Q: What are the target and the starting binder?

A: The target is an mRNA interferase from Paenibacillus sophorae: MAAILEKSEAVANKIVKKYEIWLVEMPPRMGSEQGGVRPAIIVQNAKGNIHSPTVLVAPITTSKTKANIPTHVFLSADEVGVAADSTVLAEQTLRVDRGRMRYKLVNDIPDYKKREVMRAIVIAYGVDEAI

The starting design is a 92-residue minibinder: SLWELLDNAKTEEGRKKFIKAFKKYVVEETKGMFGLIAFLPFLKPLLKEIRKRLEKMGDPKAAKKIKKEVKAYVLKRIEKQDKEEIAADEAQ

Folding the sequences together gives this model.
Amino acid sequence: MAAILEKSEAVANKIVKKYEIWLVEMPPRMGSEQGGVRPAIIVQNAKGNIHSPTVLVAPITTSKTKANIPTHVFLSADEVGVAADSTVLAEQTLRVDRGRMRYKLVNDIPDYKKREVMRAIVIAYGVDEAI
Amino acid sequence: SLWELLDNAKTEEGRKKFIKAFKKYVVEETKGMFGLIAFLPFLKPLLKEIRKRLEKMGDPKAAKKIKKEVKAYVLKRIEKQDKEEIAADEAQ
């Protein structure tokens, strides 16, 4: 049952955890930026997940992406539990208001995929190429 | 200072001194940092400065060894930070 909770209760119950996948109402976006209501993976730490008015997320797309992009992480529908094979776009990581979090789609992903997402974010922030 | 150690790191002994000091520096400077997202902006300029000095070292073999050890440690520290954040989430 995908019933939408009351607005105030839904906001109060939206505690997120790192590496969960949520349906997120993205802020207005332009060009190739991933907008609309779409899945996104939580990359914010535990203290932020409890106390911050914002959530740091990396959007997920089912659109075809070029192969071998180091900031993209493939998610197999069968392995991760998303509705369709999809890709995390770490280079488009953004901070959104907590009120934009709709509901959780996936509670957890395999550990090796968490490491791939972590690596993609490290690359997207330019740390890997800094040295 | 850390930079003086790096400038004198052409020898194996100098390299070991620098690497030890670098590890201590990273631990101390990140002790109170909250989350991977705070950690990465700290690392980026630090690593850029190390690369800049390694490029001026005039000893490509020594520079390559130092770069390899710095990269290995940095990746290890990032992975540790991420595991700690996952564990903190689960403790709630």

Q: Where do they meet?

A: The binder's third and fourth helices cover a largely hydrophobic stretch of the target, from M118 to its final residue, I131. The fourth continues toward a more polar patch around target K17, K18, Y19 and N45. Every structure and every gain, loss or tie described here is a computational estimate, not a measurement. Edits always refer to the binder, and the starting design is the current lead until a variant beats it.

Q: In the third helix, L47 rests on target A130 and I131, and K48 on A130. Would L47I+K48V be predicted to bind better or worse?

A: Far worse, with no reliable pose. Both new side chains branch next to the backbone, which may suit the helix poorly and alter its fit against the target's tail.

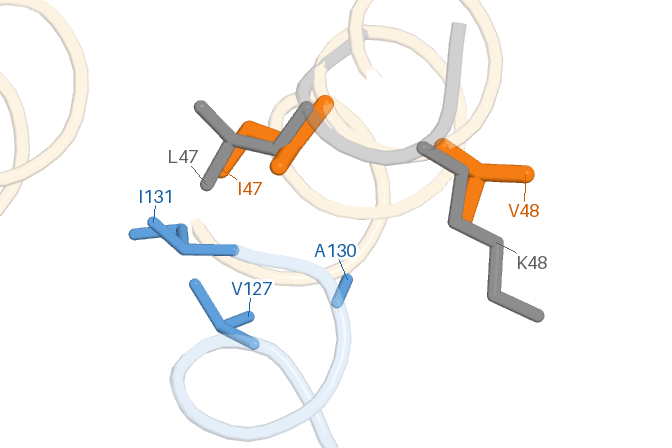
L47I+K48V near target V127, A130 and I131, with old side chains gray, new ones orange and target residues blue. Only one of the repeated predictions is pictured each time, with dashes for its possible hydrogen bonds; the text goes by what most predictions agree on, which may be fewer bonds.

Q: In the fourth helix, E79 and D82 touch target M118. D82 also forms a salt bridge with target K18 and a hydrogen bond with Y19. What does E79A+D82H do to the complex's predicted strength?

A: It weakens it greatly, leaving no dependable placement. Histidine lacks the negative charge that pairs with K18, a plausible cause, though the edits are not separated.

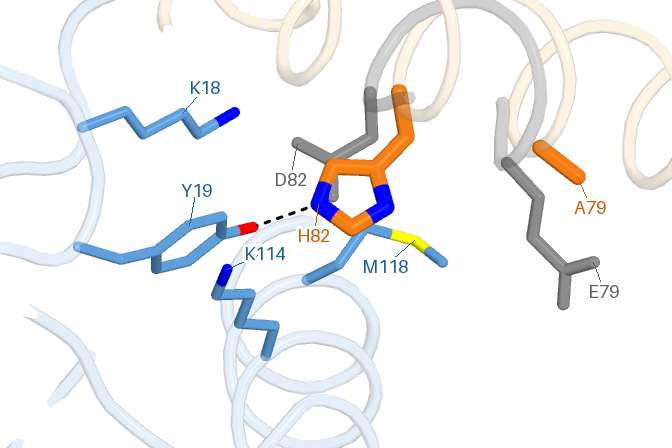
E79A+D82H beside target K18, Y19 and M118.

Q: K67 contacts target I131, I78 contacts target M118 and V122, and Q92 lies on target I50. What is the expected binding outcome of K67W+I78L+Q92Y?

A: Likely impaired. W67 adds target A130 and Y92 adds target I15, but L78 loses M118, and binder F34 and R51 lose hydrogen bonds. The added contacts apparently fail to compensate.

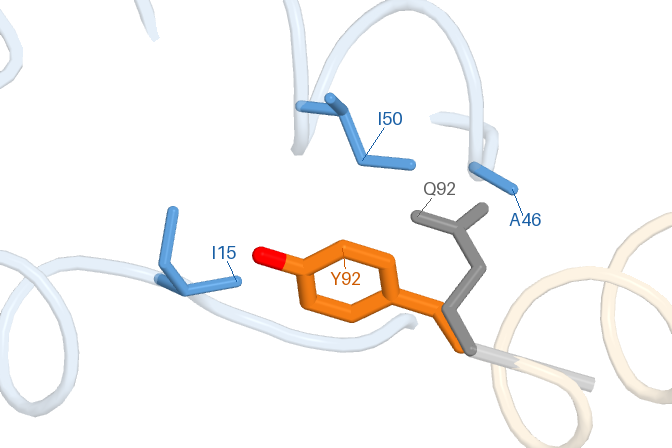
Q92Y with target I15, A46 and I50.

Q: K67 and K71 both lean on target I131. Should K67H+K71H bind better or worse?

A: Worse, by prediction. H67 hydrogen-bonds to the I131 backbone and H71 keeps its contact, but binder R51 and V70 let go of that residue. Long, flexible lysines may accommodate the target's tail better than rings do.

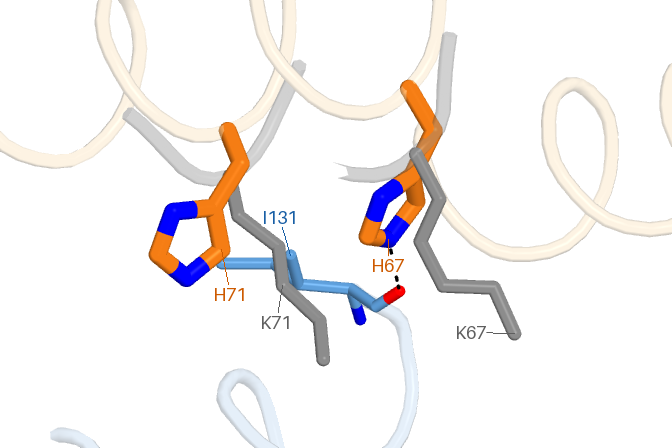
K67H+K71H around target I131.

Q: I86 sits on target Y19 and Q92 on target I50. Between them, D89 touches target K17 and A46 and hydrogen-bonds to N49 and the K18 backbone. How does I86V+D89L+Q92V affect modelled strength?

A: It falls sharply, and no trustworthy pose emerges. Leucine cannot make the aspartate's hydrogen bonds, so this polar patch may be left unsatisfied.

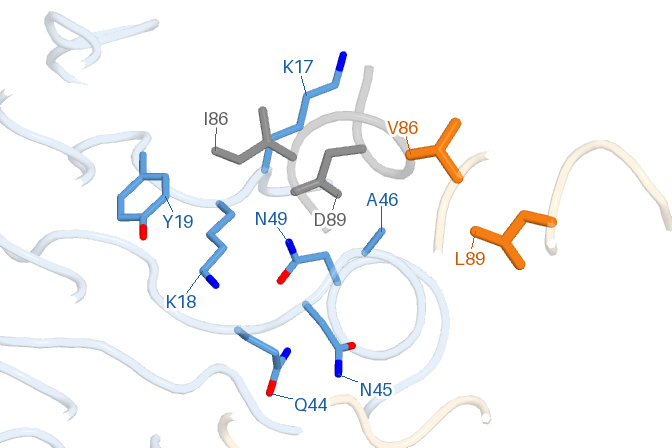
I86V+D89L laid onto the earlier design's pose, near target K17, K18, Y19 and N49.

Q: F34, in a loop, touches target K47 and bonds through its backbone to N45. K48 touches target A130, while K76 has no steady partner. What is expected of F34E+K48Q+K76E?

A: Binding is likely improved, and this becomes the current lead. E34 only grazes target N45, Q48 keeps A130, and E76 stays unengaged. Binder E79 gains a salt bridge with target R119. All three edits make the binder more negative, which may suit a site rich in lysine and arginine.

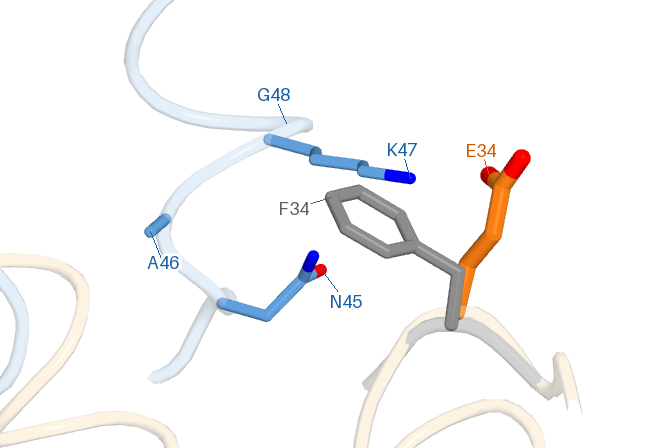
F34E near target N45 and K47.

Q: L40, in the third helix, nestles against target V122, Y125 and V127. E90 brushes target K17. Is L40V+E90H predicted to be better or worse than the current lead?

A: Much worse, without a reliable pose. Valine is probably too short to fill the leucine's hydrophobic seat, and losing an acid near K17 may add to the cost.

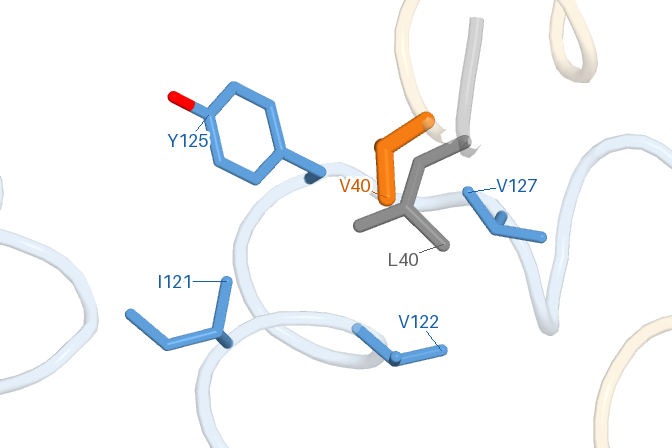
L40V facing target V122, Y125 and V127.

Q: I37 lies against target L56 and Y125, L43 against target V127, and L75 has no lasting contact. What does I37Y+L43M+L75I do to predicted strength?

A: It weakens the complex markedly. Y37 keeps target L56 but trades Y125 for Q44, M43 hardly reaches V127, and I75 remains free. Looser packing on the hydrophobic stretch is a likely explanation.

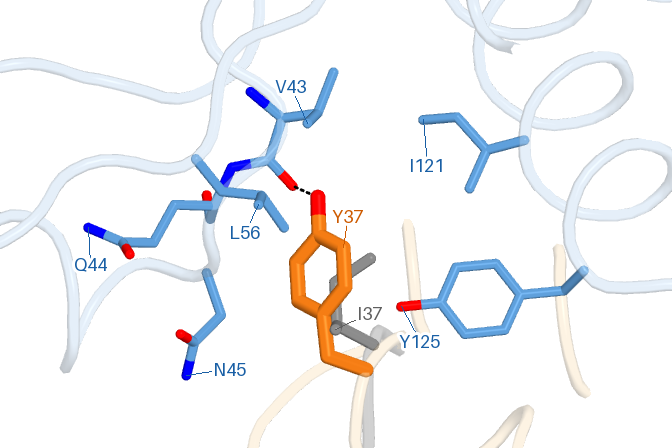
I37Y among target Q44, L56 and Y125.

Q: L40 occupies its hydrophobic seat, E79 touches target M118 and pairs with R119, and A88 has no steady partner. What is the expected outcome of L40D+E79R+A88L?

A: Likely severely impaired, with no credible pose. D40 would bury a charge among nonpolar groups, and R79 would face another arginine. Either could be enough.

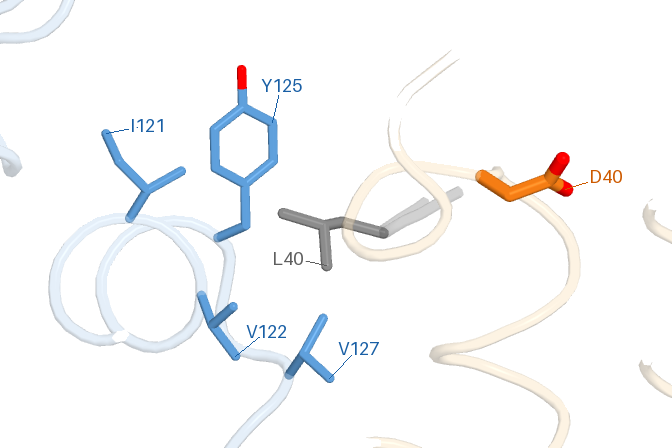
L40D laid onto the earlier design's pose, by target V122, Y125 and V127.

Q: L43 contacts target V127, and I86 target Y19. Would L43P+I86M bind better or worse?

A: Far worse in the prediction, which finds no dependable arrangement. Proline lacks the backbone hydrogen a helix needs and may distort the third helix. The methionine's own effect cannot be read here.

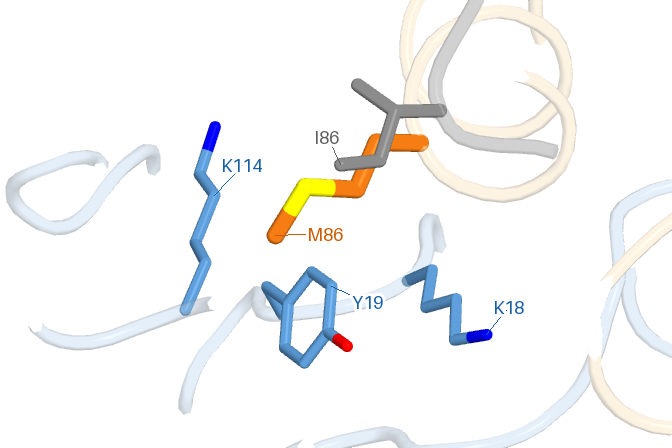
I86M laid onto the earlier design's pose, near target K18 and Y19.

Q: L75 makes no steady contact, while E79 engages target M118 and R119. What does L75D+E79V do to computed strength?

A: It strengthens the complex, and the variant becomes the current lead. V79 keeps M118 but gives up the salt bridge, while D75 just reaches R119. Binder E34 now pairs with target K47, and L40 adds target I121. A nonpolar group by the methionine and an acid near the arginine may match this surface better.

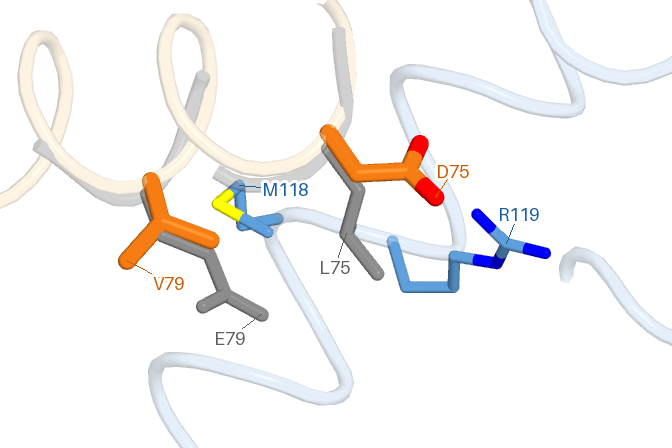
L75D+E79V beside target M118 and R119.

Q: P41, within the third helix, touches target Y125. Q48 touches target A130, and I86 target Y19. What binding outcome is expected for P41K+Q48A+I86M?

A: Likely improved, so the current lead takes these edits. K41 and A48 only skim their partners, and M86 keeps Y19. Binder I37 gains target Q44 and E90 pairs with target K17, although D89 loses its bond to N49. Removing proline and adding alanine may steady the helix. Since I86M is tolerated here, L43P looks the likelier cause of the earlier loss.

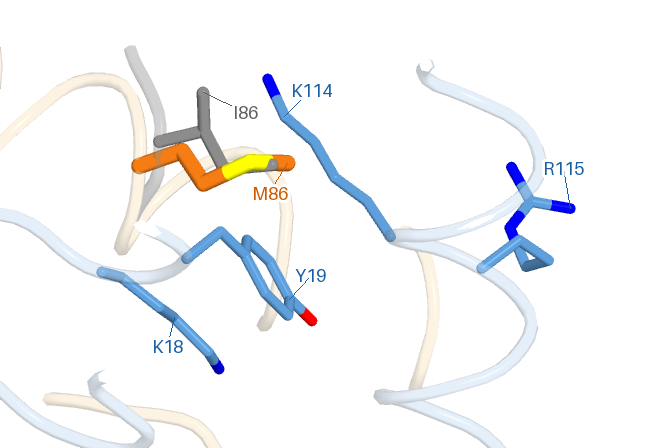
I86M near target K18, Y19 and R115.

Q: L47 rests on target A130 and I131, and in the current lead D75 forms a salt bridge with target R119. Is L47V+D75L predicted to bind better or worse?

A: Worse. V47 keeps both partners, but binder R51 and K67 lose I131, and L75 has no steady contact. The missing charge pair and a looser hold on the tail could both contribute.

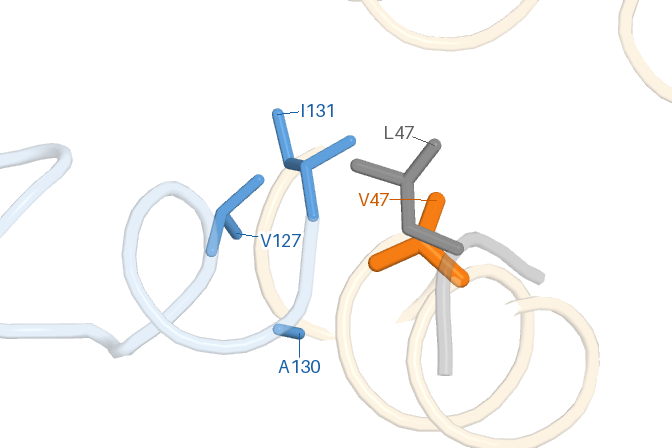
L47V against target A130 and I131.

Q: L40 now touches target I121, V122, Y125 and V127, while L47 holds the tail. How does L40I+L47M change modelled strength?

A: It drops steeply. I40 loses I121 and Y125. M47 retains A130 and I131, though binder K71 slips off I131. Both swaps stay hydrophobic, which suggests that leucine's shape matters as well.

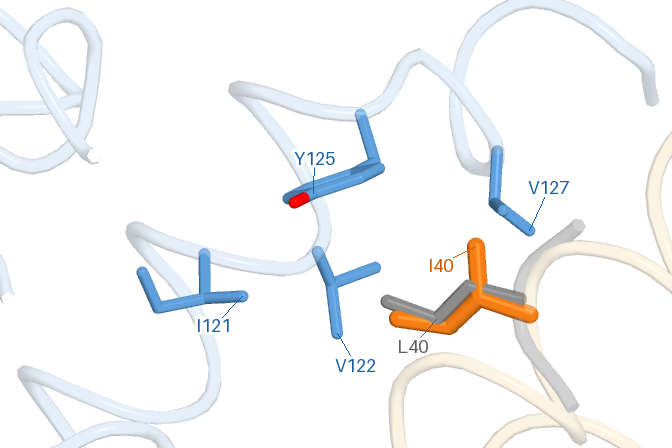
I121, V122, Y125 and V127 of the target surround L40I.

Q: E34 touches target K47, L47 holds the tail, and D82 engages target K18, Y19 and M118. What is expected of E34R+L47Y+D82P?

A: Binding is likely badly impaired. The pose shifts, Y47 adds target E129, and neither R34 nor P82 keeps a steady contact. Acids near target lysines are removed and a proline enters a helix, so several causes are plausible.

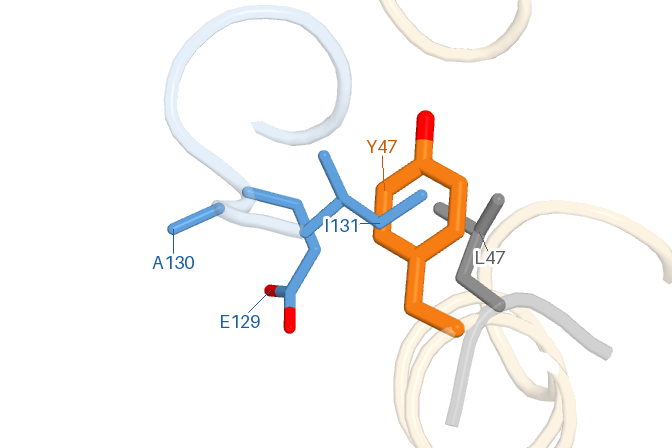
L47Y near target E129, A130 and I131, with the old binder laid onto the new pose.

Q: L47 and K71 both contact target I131, and E90 pairs with target K17. Would L47F+K71V+E90Q come out better or worse?

A: Much worse, as predicted binding goes. F47 extends to target V127 and V71 keeps I131, but Q90 loses K17 and binder V79 loses target M118. The lost salt bridge may matter, and the bulky ring may nudge the helices out of place.

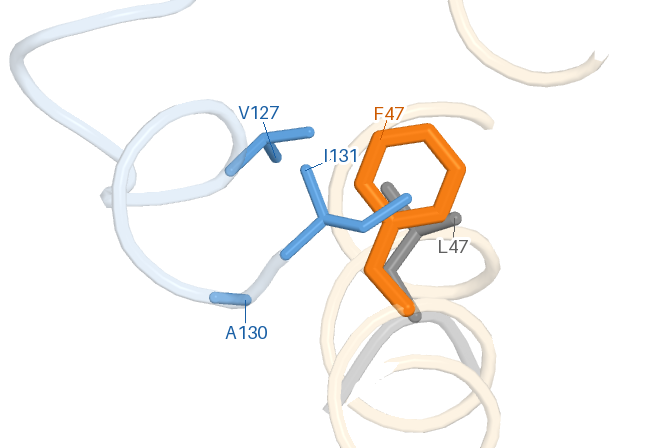
L47F with target V127, A130 and I131.

Q: I37 lies on target Q44, L56 and Y125, K41 grazes Y125, and D75 pairs with target R119. What does I37E+K41I+D75N do to predicted strength?

A: It weakens the complex. E37 gains a salt bridge with target R95 and hydrogen bonds to Q44 and Y125, and I41 settles on Y125. However, N75 scarcely reaches R119 and binder V79 loses M118. The contacts do not clearly explain the result, though stripping water from E37 could offset its new bonds.

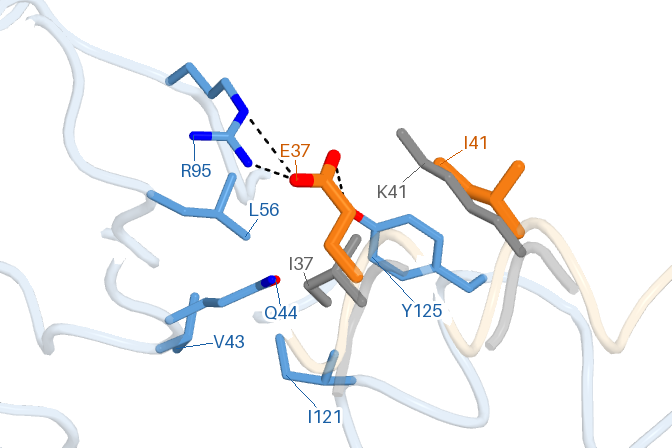
I37E+K41I near target Q44, L56, R95 and Y125.

Q: K67 and V70, in the fourth helix, both touch target I131. What is the expected outcome of K67A+V70K?

A: Likely strongly impaired, with no reliable pose. Alanine removes reach and lysine puts a charge in a nonpolar spot, probably spoiling the cradle around I131.

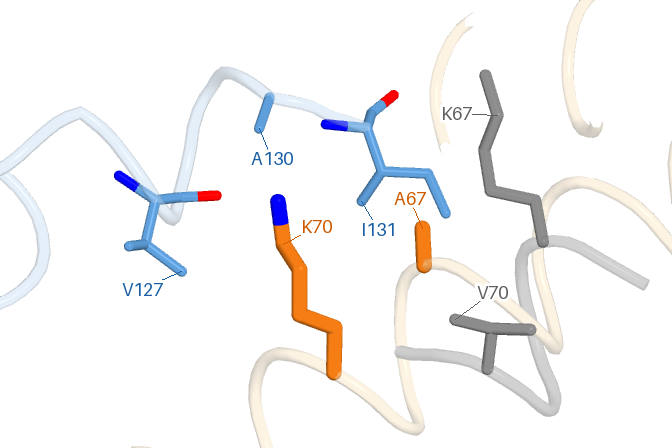
K67A+V70K laid onto the earlier design's pose, near target A130 and I131.

Q: R51 touches target I131 and hydrogen-bonds to the E129 backbone. E85 pairs with target K18, and Q92 brushes target G48. Is R51L+E85Y+Q92H predicted to bind better or worse?

A: Far worse. L51 only grazes target A130, Y85 lies on target N45 and K47, and H92 has no steady partner. Binder D89 also loses its bond to the K18 backbone. Polar anchors disappear at both ends of the interface, which probably explains the drop.

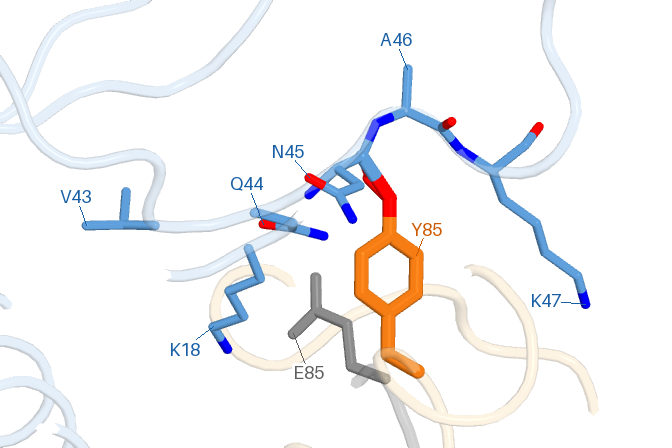
E85Y near target K18, N45 and K47.

Q: Which design is best overall?

A: The current lead, carrying F34E+P41K+K48A+L75D+K76E+E79V+I86M relative to the start. It is predicted to bind far better than the starting design, with a confidently modelled interface.

Its sequence is: SLWELLDNAKTEEGRKKFIKAFKKYVVEETKGMEGLIAFLKFLKPLLAEIRKRLEKMGDPKAAKKIKKEVKAYVDERIVKQDKEEMAADEAQ

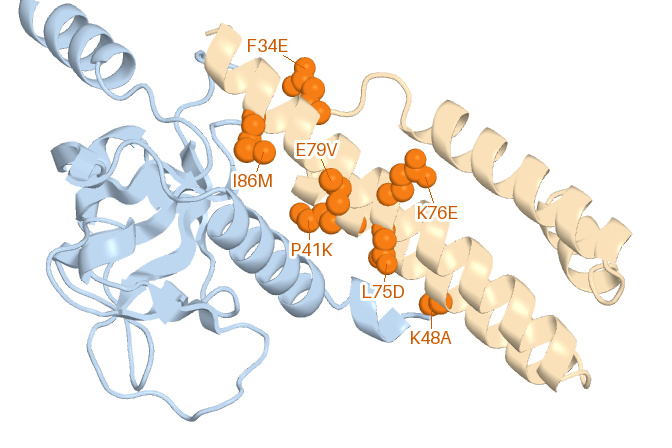
The final complex, with the target pale blue, the binder pale orange and side chains that differ from the start as orange spheres.

Q: What does this target want from a binder?

A: The predictions favor a closely fitted hydrophobic core with acids around it, though the edits come in groups and individual roles are inferred. Binder I37, L40, L43, I78 and V79 cover the nonpolar surface formed by target L56, M118, I121, V122, Y125 and V127. Binder L47 and V70, with the long side chains of R51, K67 and K71, cradle target I131. Every variant replacing L40 or L47 fares worse, even with similar side chains.

On the polar side, the predictions favor D82 and E85 facing target K18, D89 bonding to that residue's backbone, E90 by K17, D75 by R119 and E34 near K47. Binder position 86 suits a nonpolar side chain against target Y19.

They disfavor prolines in the interface helices, charges in the hydrophobic core, removal of those acids, and larger rings that add contacts locally while the surrounding fit loosens.